Our starting design was a 77-residue helical minibinder, set against subunit IIB of a PTS sugar transporter from Thermoactinomyces.

The starting design: HKTYSPEELKELRLFFLRENAKQFMREAGDYLSPEEKEEFRRHYRALYNAIRNNDQAEDLEERFAEFINRIRERARQ

The target: MNHAIRLMIVCSLGASSGALCRKINEAAQKRGLELIAESTSALWWAEQLSRADVVLYEPQISHLKTEMAKIADEEGIPLAMVDPVAFATMSGEKVLDQVLTLIKR

Predicted structure:
Amino acid sequence: MNHAIRLMIVCSLGASSGALCRKINEAAQKRGLELIAESTSALWWAEQLSRADVVLYEPQISHLKTEMAKIADEEGIPLAMVDPVAFATMSGEKVLDQVLTLIKR
Amino acid sequence: HKTYSPEELKELRLFFLRENAKQFMREAGDYLSPEEKEEFRRHYRALYNAIRNNDQAEDLEERFAEFINRIRERARQ
């Protein structure tokens, strides 16, 4: 029964996605979805990647997209940039929609 | 699933630290005072050395992030 969707948000240096993760978790709870969003530093994320079902990175670290995508692909885990509008507006609902589209198949 | 060795993880952490620090300086470096640039270097070196030496780095990362966040907040105002 432990099949909650594990969303990892990879944060840039000097940023905190705790508030965004809280909004995503609130949106998931409101919908009755078993999803848990957690933020992880760009320094530590690779160590924790095997625990994730999907990874989104903050727009501020898009300069690392290629390297992050290579690592996520080796684990077989979808990776994308947090939708920049959703990130700028702190919209947990929009991020949740993005996640569901990425894992829907 | 690929499992990374402790040494591989350390190299990834140093790589990501270096690239994120470089990007921040590209974006903000012209707006930092000489004192702020020196403070940036102190934070960077402390965190880099802690990771390289397998020391506890979480408090150092938090302090560095707080410094960077203060600069970003100032730039927004």

Every structure and outcome here was predicted by computer, and none was checked by experiment.

The binder's first helix lay across a largely hydrophobic patch that included the target's Trp45, Leu64, Met68 and Ile71. Its opening loop reached the target's acidic Glu74 and Glu75, while its third helix met the target loops carrying Leu13, Leu43 and Trp44.

## Step 1: positions 16 and 47

We began with serine in place of Phe16 and methionine in place of Leu47. Phe16, on the first helix, nestled among the target's Trp45, Leu64, Met68 and Ile71; Leu47, on the second, grazed target Leu43. The variant's predicted grip was looser than before, and it was dropped. Both new side chains only brushed the target. A polar hydroxyl may have suited the greasy patch poorly, though neither edit was tested alone.

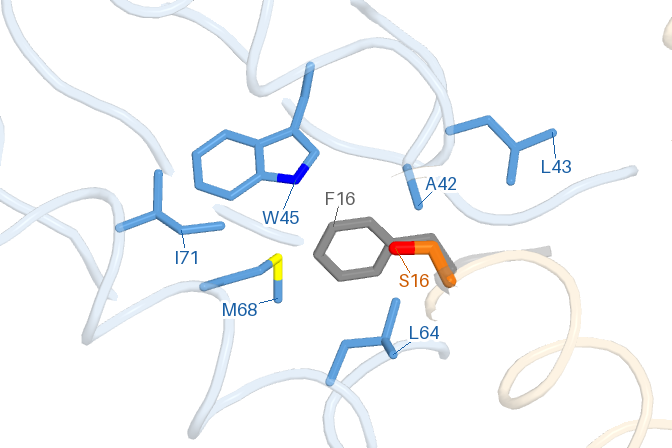
Serine (orange) in place of Phe16 (gray), with target residues including Trp45, Leu64, Met68 and Ile71 (blue). These views use one predicted model apiece and draw its polar contacts as dashes; a bond that most other predictions lack is treated as absent in the text.

## Step 2: position 47

Next came tyrosine in place of Leu47, which had skimmed target Leu43. Predicted binding was impaired, so leucine stayed. The ring rested against Leu43, but contacts with the target's Trp44, Ala46 and Leu64 slipped elsewhere. Perhaps its bulk nudged the binder out of position.

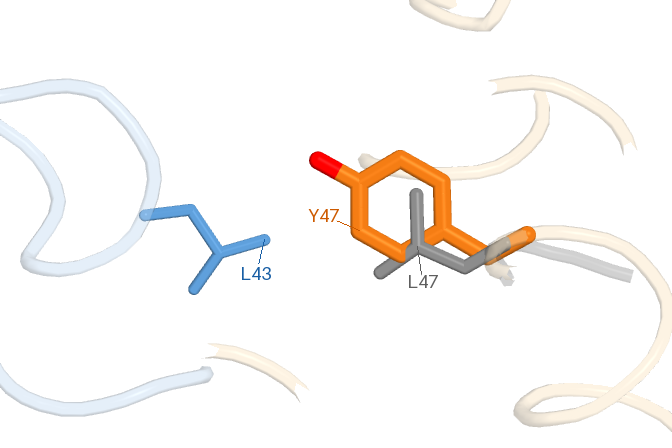
Tyrosine in place of Leu47, with target Leu43.

## Step 3: positions 1 and 4

The opening loop took methionine in place of both His1 and Tyr4. His1 had hydrogen-bonded to target Glu75; Tyr4 had bonded to target Glu74 and leaned on Ile71. The computed effect on binding was neutral, and the starting design stood. Those bonds vanished, although Met4 still reached target Ile71. A new bond from binder Asn20 to target His63 may have compensated.

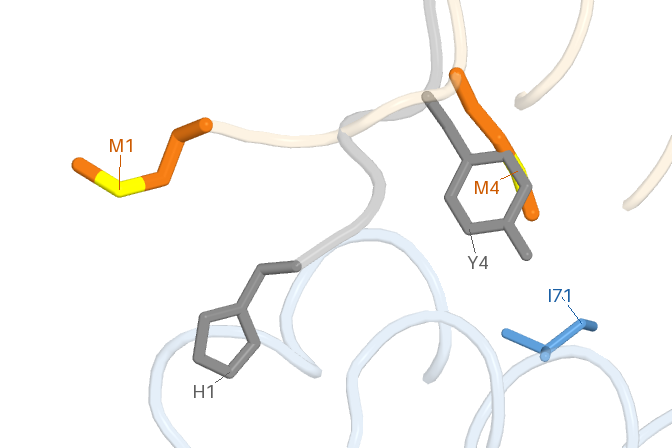
Methionines in place of His1 and Tyr4, with target Ile71 and the old binder overlaid on the new pose.

## Step 4: position 16

Then came alanine in place of Phe16, the ring seated in the target's hydrophobic patch. The modelled grip was tighter than before, making this the best design so far. Alanine only brushed the target's Ala42, Leu43 and Leu64. Binder Asn20 bonded to target His63, but it had also done so in steps 1 and 3, so the contacts did not explain the gain.

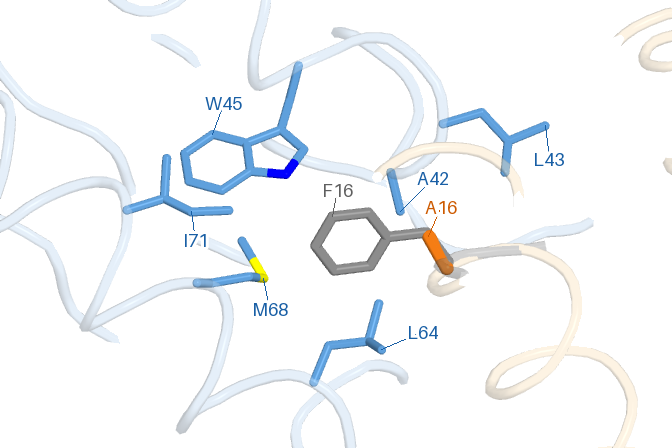
Alanine in place of Phe16, with target Ala42, Leu43, Trp45 and Leu64.

## Step 5: position 15

Next door, the edit was isoleucine in place of Phe15, which lay against the target's Leu64 and Glu67. Predicted binding was impaired, and phenylalanine remained. Isoleucine made no lasting contact, probably because its shorter, branched side chain could not span the gap.

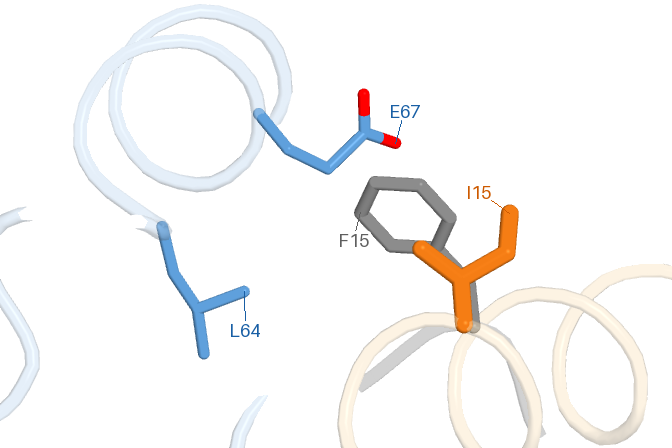
Isoleucine in place of Phe15, with target Leu64 and Glu67.

## Step 6: position 4

This step put arginine in place of Tyr4, the loop residue touching the target's Ile71 and Glu74. The computed effect on binding was favorable, and the edit was carried forward. Arginine formed salt bridges with target Glu74 and Glu75. A positive charge plausibly suited that acidic edge better than a neutral hydroxyl.

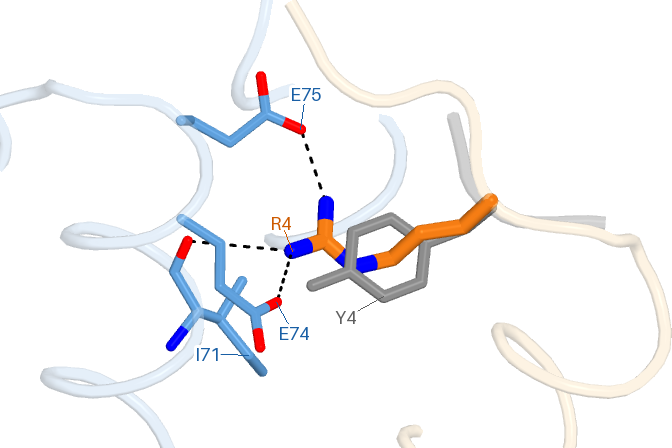
Arginine in place of Tyr4, with target Ile71, Glu74 and Glu75.

## Step 7: positions 9 and 51

Two edits followed: phenylalanine in place of Leu9 and leucine in place of Ile51. Leu9, on the first helix, rested on the target's Ala46 and Glu47; Ile51, on the second, scarcely reached target Leu43. The predicted grip tightened, and both joined the best design so far. Phe9 kept the same partners, while Leu51 settled against target Trp44, which binder Ala57 no longer touched. Better hydrophobic coverage at either site could have been responsible.

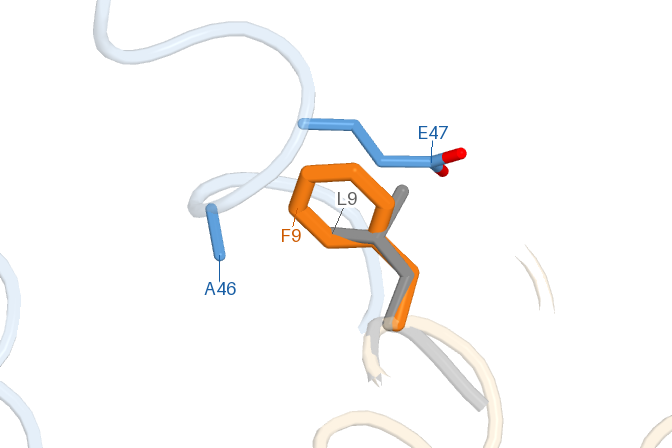
Phenylalanine in place of Leu9, with target Ala46 and Glu47.

## Step 8: positions 16 and 47

Here we had leucine in place of Ala16 and isoleucine in place of Leu47, both previously in faint contact around target Leu43. Modelled binding was impaired, and neither was kept. Leu16 pressed on target Leu43 and Ile47 lost touch, while binder Glu61 let go of target Ser41 and Leu43. Disturbing the third helix's contacts may have outweighed the new packing.

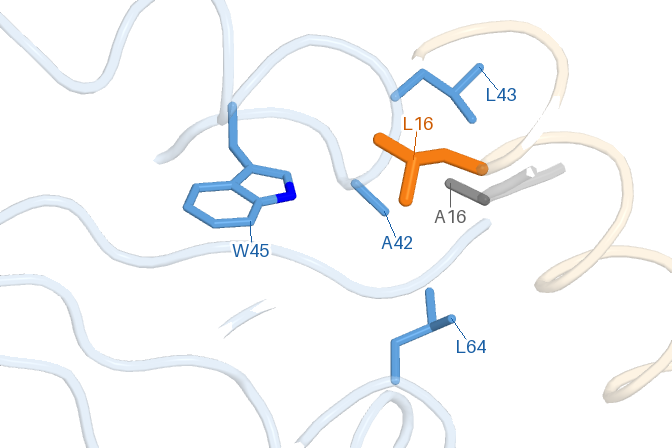
Leucine in place of Ala16, with target Ala42, Leu43, Trp45 and Leu64.

## Step 9: positions 2 and 61

The next pair was arginine in place of Lys2 and aspartate in place of Glu61. Lys2 lay against target Glu74; Glu61, on the third helix, hydrogen-bonded to the target's Ser41 and Trp44 and touched Leu43. The predicted effect on binding was detrimental, so both were discarded. Each replacement made only glancing contact. Aspartate, one carbon shorter, probably fell short of its bonding partners, though arginine could have contributed.

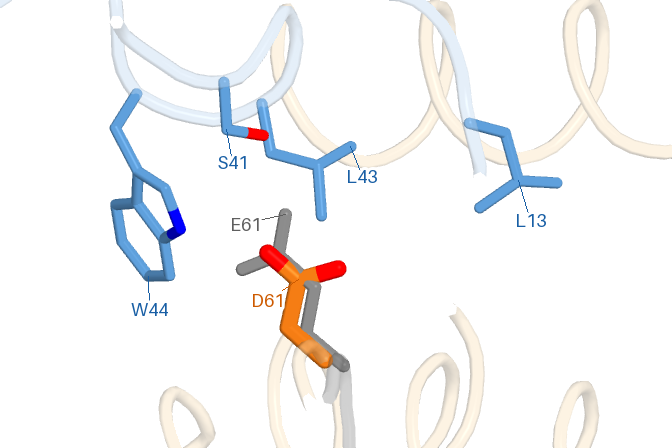
Aspartate in place of Glu61, with target Ser41, Leu43 and Trp44.

## Step 10: position 4

The loop then received glutamine in place of Arg4, which at this point touched target Ile71 and paired with Glu74. The computed grip loosened, and arginine stayed. Glutamine hardly reached target Glu74, supporting the idea that charge and length mattered here.

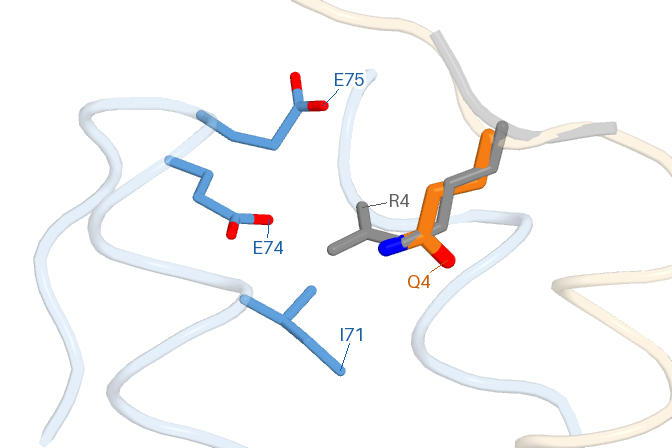
Glutamine in place of Arg4, with target Ile71, Glu74 and Glu75.

## Step 11: positions 51 and 61

This step combined isoleucine in place of Leu51 with arginine in place of Glu61. Both old residues contacted target Trp44, and Glu61 also bonded to target Ser41. Predicted binding was impaired, and the pair was set aside. Ile51 lost Trp44. Arg61 lay along target Leu43 and Trp44 and bonded to the backbone of Leu13, apparently too little to replace the lost packing and hydrogen bonds.

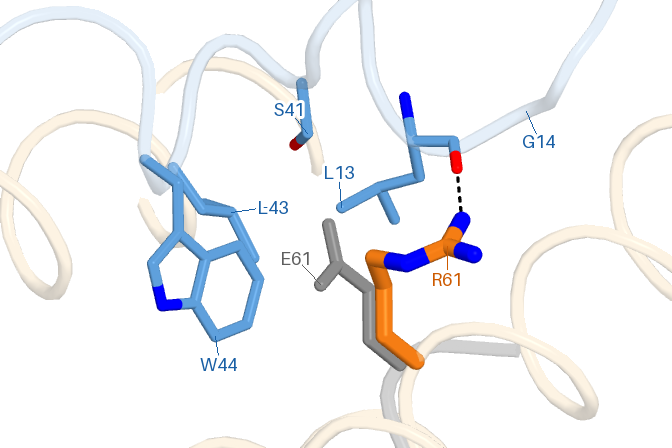
Arginine in place of Glu61, with target Leu13, Ser41, Leu43 and Trp44.

## Step 12: positions 16 and 20

The first helix took phenylalanine in place of Ala16 and isoleucine in place of Asn20. Ala16 had skimmed the target's Ala42, Leu43 and Leu64; Asn20 had bonded to target His63. The modelled effect on binding was favorable, giving a new best design so far.

Phe16 refilled the hydrophobic patch, and Ile20 fitted against the target's Ser12, Leu13 and Leu64. Binder Glu19 and Glu61 gained hydrogen bonds to target His63 and Gly14, respectively. Since alanine had beaten phenylalanine earlier, the ring's value may have depended on its neighbors, or isoleucine may have supplied the gain.

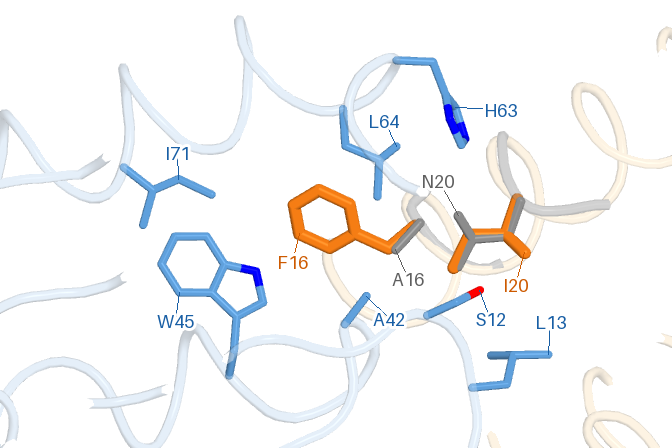
Phenylalanine in place of Ala16 and isoleucine in place of Asn20, with target Ser12, Leu13, Trp45, His63 and Leu64.

## Step 13: positions 13 and 23

On the same helix came isoleucine in place of both Arg13 and Gln23. Arg13 stretched over the target's Leu43 and Trp44 and formed a salt bridge with Glu47; Gln23 touched target His63. The predicted grip was far looser, and neither edit survived. The isoleucines kept the packing partners, but the salt bridge disappeared, as did binder Glu19's bond to target His63. Losing the charge pair was a likely contributor.

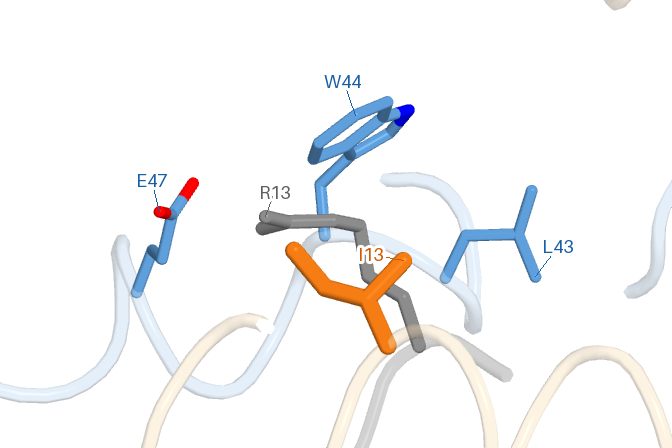
Isoleucine in place of Arg13, with target Leu43, Trp44 and Glu47.

## Step 14: positions 4 and 51

Next were phenylalanine in place of Arg4, the partner of target Glu74, and proline in place of Leu51, the neighbor of target Trp44. Computed binding was severely impaired, and both were rejected. Phe4 met target Ile71 but could form no salt bridge, and Pro51 held no stable contact. Proline, lacking a backbone amide hydrogen, may also have strained the second helix.

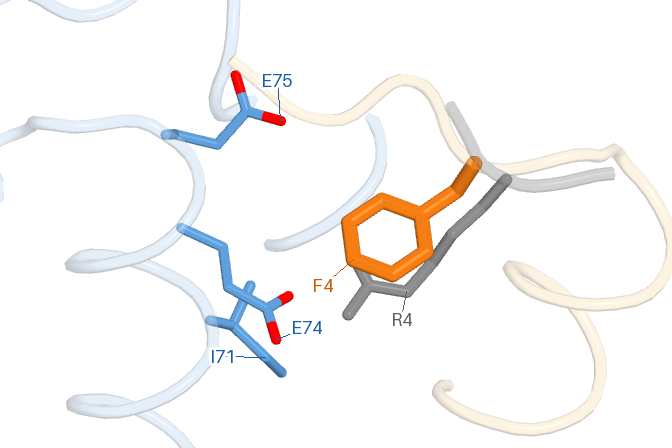
Phenylalanine in place of Arg4, with target Ile71, Glu74 and Glu75.

## Step 15: positions 2 and 65

We then saw arginine in place of Lys2, beside target Glu74, and glycine in place of Ala65, which touched target Leu13 from the third helix. The predicted effect on binding was neutral, leaving the best design so far unchanged. Arg2 preserved lysine's charge and contact, while Gly65 only grazed Leu13, suggesting that alanine's methyl group added little.

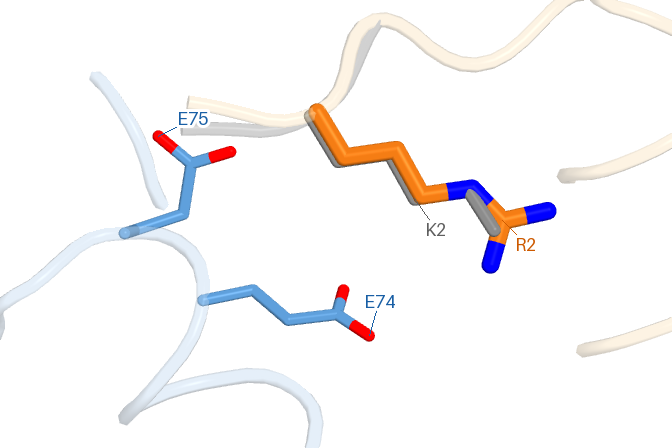
Arginine in place of Lys2, with target Glu74 and Glu75.

## Step 16: positions 2 and 20

This variant carried glutamate in place of Lys2 and leucine in place of Ile20. Lys2 had met target Glu74, and Ile20 the target's Ser12, Leu13 and Leu64. The modelled grip was looser, so neither was adopted. Glu2 merely brushed target Glu75, Leu20 lost target Leu13, and hydrogen bonds shifted elsewhere. Charge repulsion, altered branching or both could have been the cause.

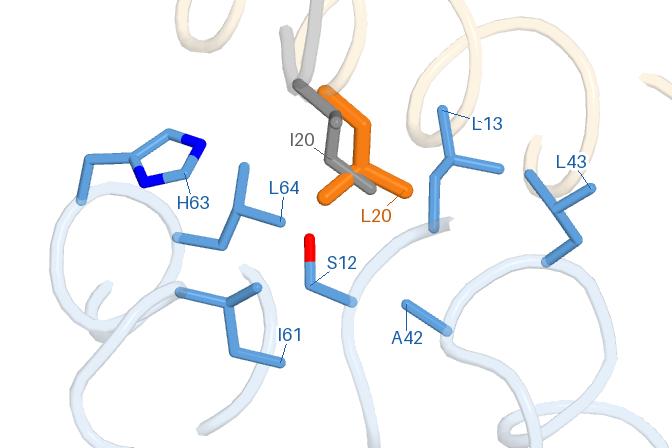
Leucine in place of Ile20, with target Ser12, Leu13, His63 and Leu64.

## Step 17: positions 2 and 72

Arginine in place of Lys2 now came with leucine in place of Arg72. Lys2 rested on target Glu74, while Arg72, on the third helix, scarcely reached target Gln60. Predicted binding was preserved, and the best design so far stood. Arg2 skimmed target Glu74 and Glu75, and Leu72 found no lasting partner. Both positions seemed peripheral.

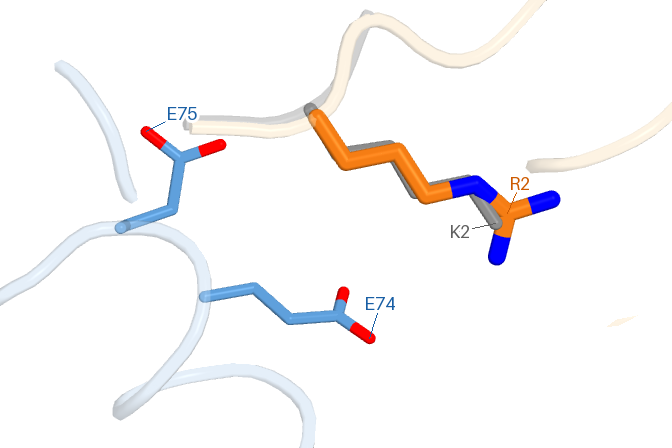
Arginine in place of Lys2, with target Glu74 and Glu75.

## Step 18: positions 47 and 51

The second helix took phenylalanine in place of Leu47, which grazed target Leu43, and valine in place of Leu51, which leaned on target Trp44. The computed effect on binding was detrimental, and both leucines stayed. Phe47 engaged target Leu43, but binder Glu61 lost its packing there and Val51 fell out of contact. Crowding at one position and short reach at the other were both plausible.

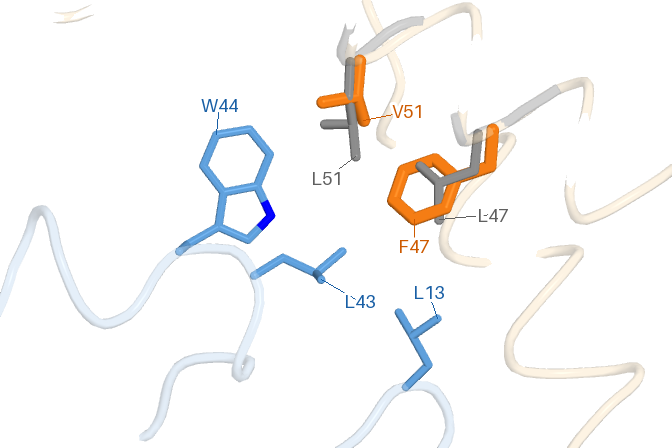
Phenylalanine in place of Leu47 and valine in place of Leu51, with target Leu13, Leu43 and Trp44.

## What the predictions favored

The overall best design emerged from step 12: HKTRSPEEFKELRLFFLREIAKQFMREAGDYLSPEEKEEFRRHYRALYNALRNNDQAEDLEERFAEFINRIRERARQ

It carried arginine in place of Tyr4, phenylalanine in place of Leu9, isoleucine in place of Asn20 and leucine in place of Ile51. Its interface was modelled with confidence, and its predicted binding was far better than at the start.

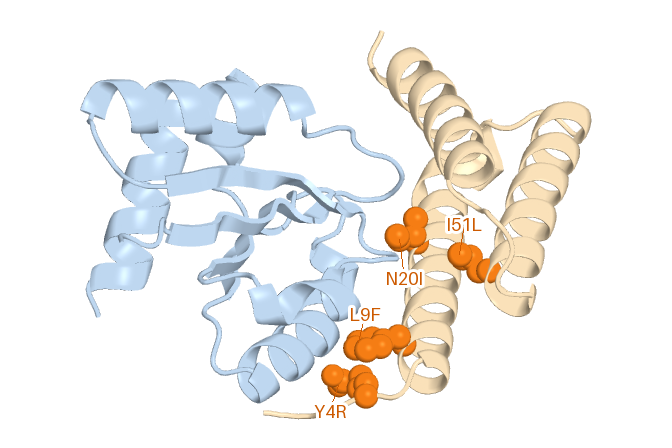
The final complex, with the target pale blue, the binder pale orange and the side chains that differ from the start as orange spheres.

So what did this target want? The predictions favored a hydrophobic center on the binder's first helix: aromatic Phe15 and Phe16, with Ile20 between the target's Leu13 and Leu64. Position 16 needed judging in context, since alanine did better there in the starting design. Around that center, they favored long positive side chains, with binder Arg4 facing target Glu74 and binder Arg13 facing target Glu47. Near target Trp44, they favored the binder's Phe9 and Leu51 for packing and its Glu61 for hydrogen bonds.

They argued against a large ring at binder position 47 and against giving up the ring at 15 or the charge at 4. With less certainty, because those edits came in pairs, they also discouraged an acid at 2, losing the charge at 13, serine or leucine at 16, leucine at 20, proline or a beta-branched residue at 51, and shortening or reversing the charge of Glu61.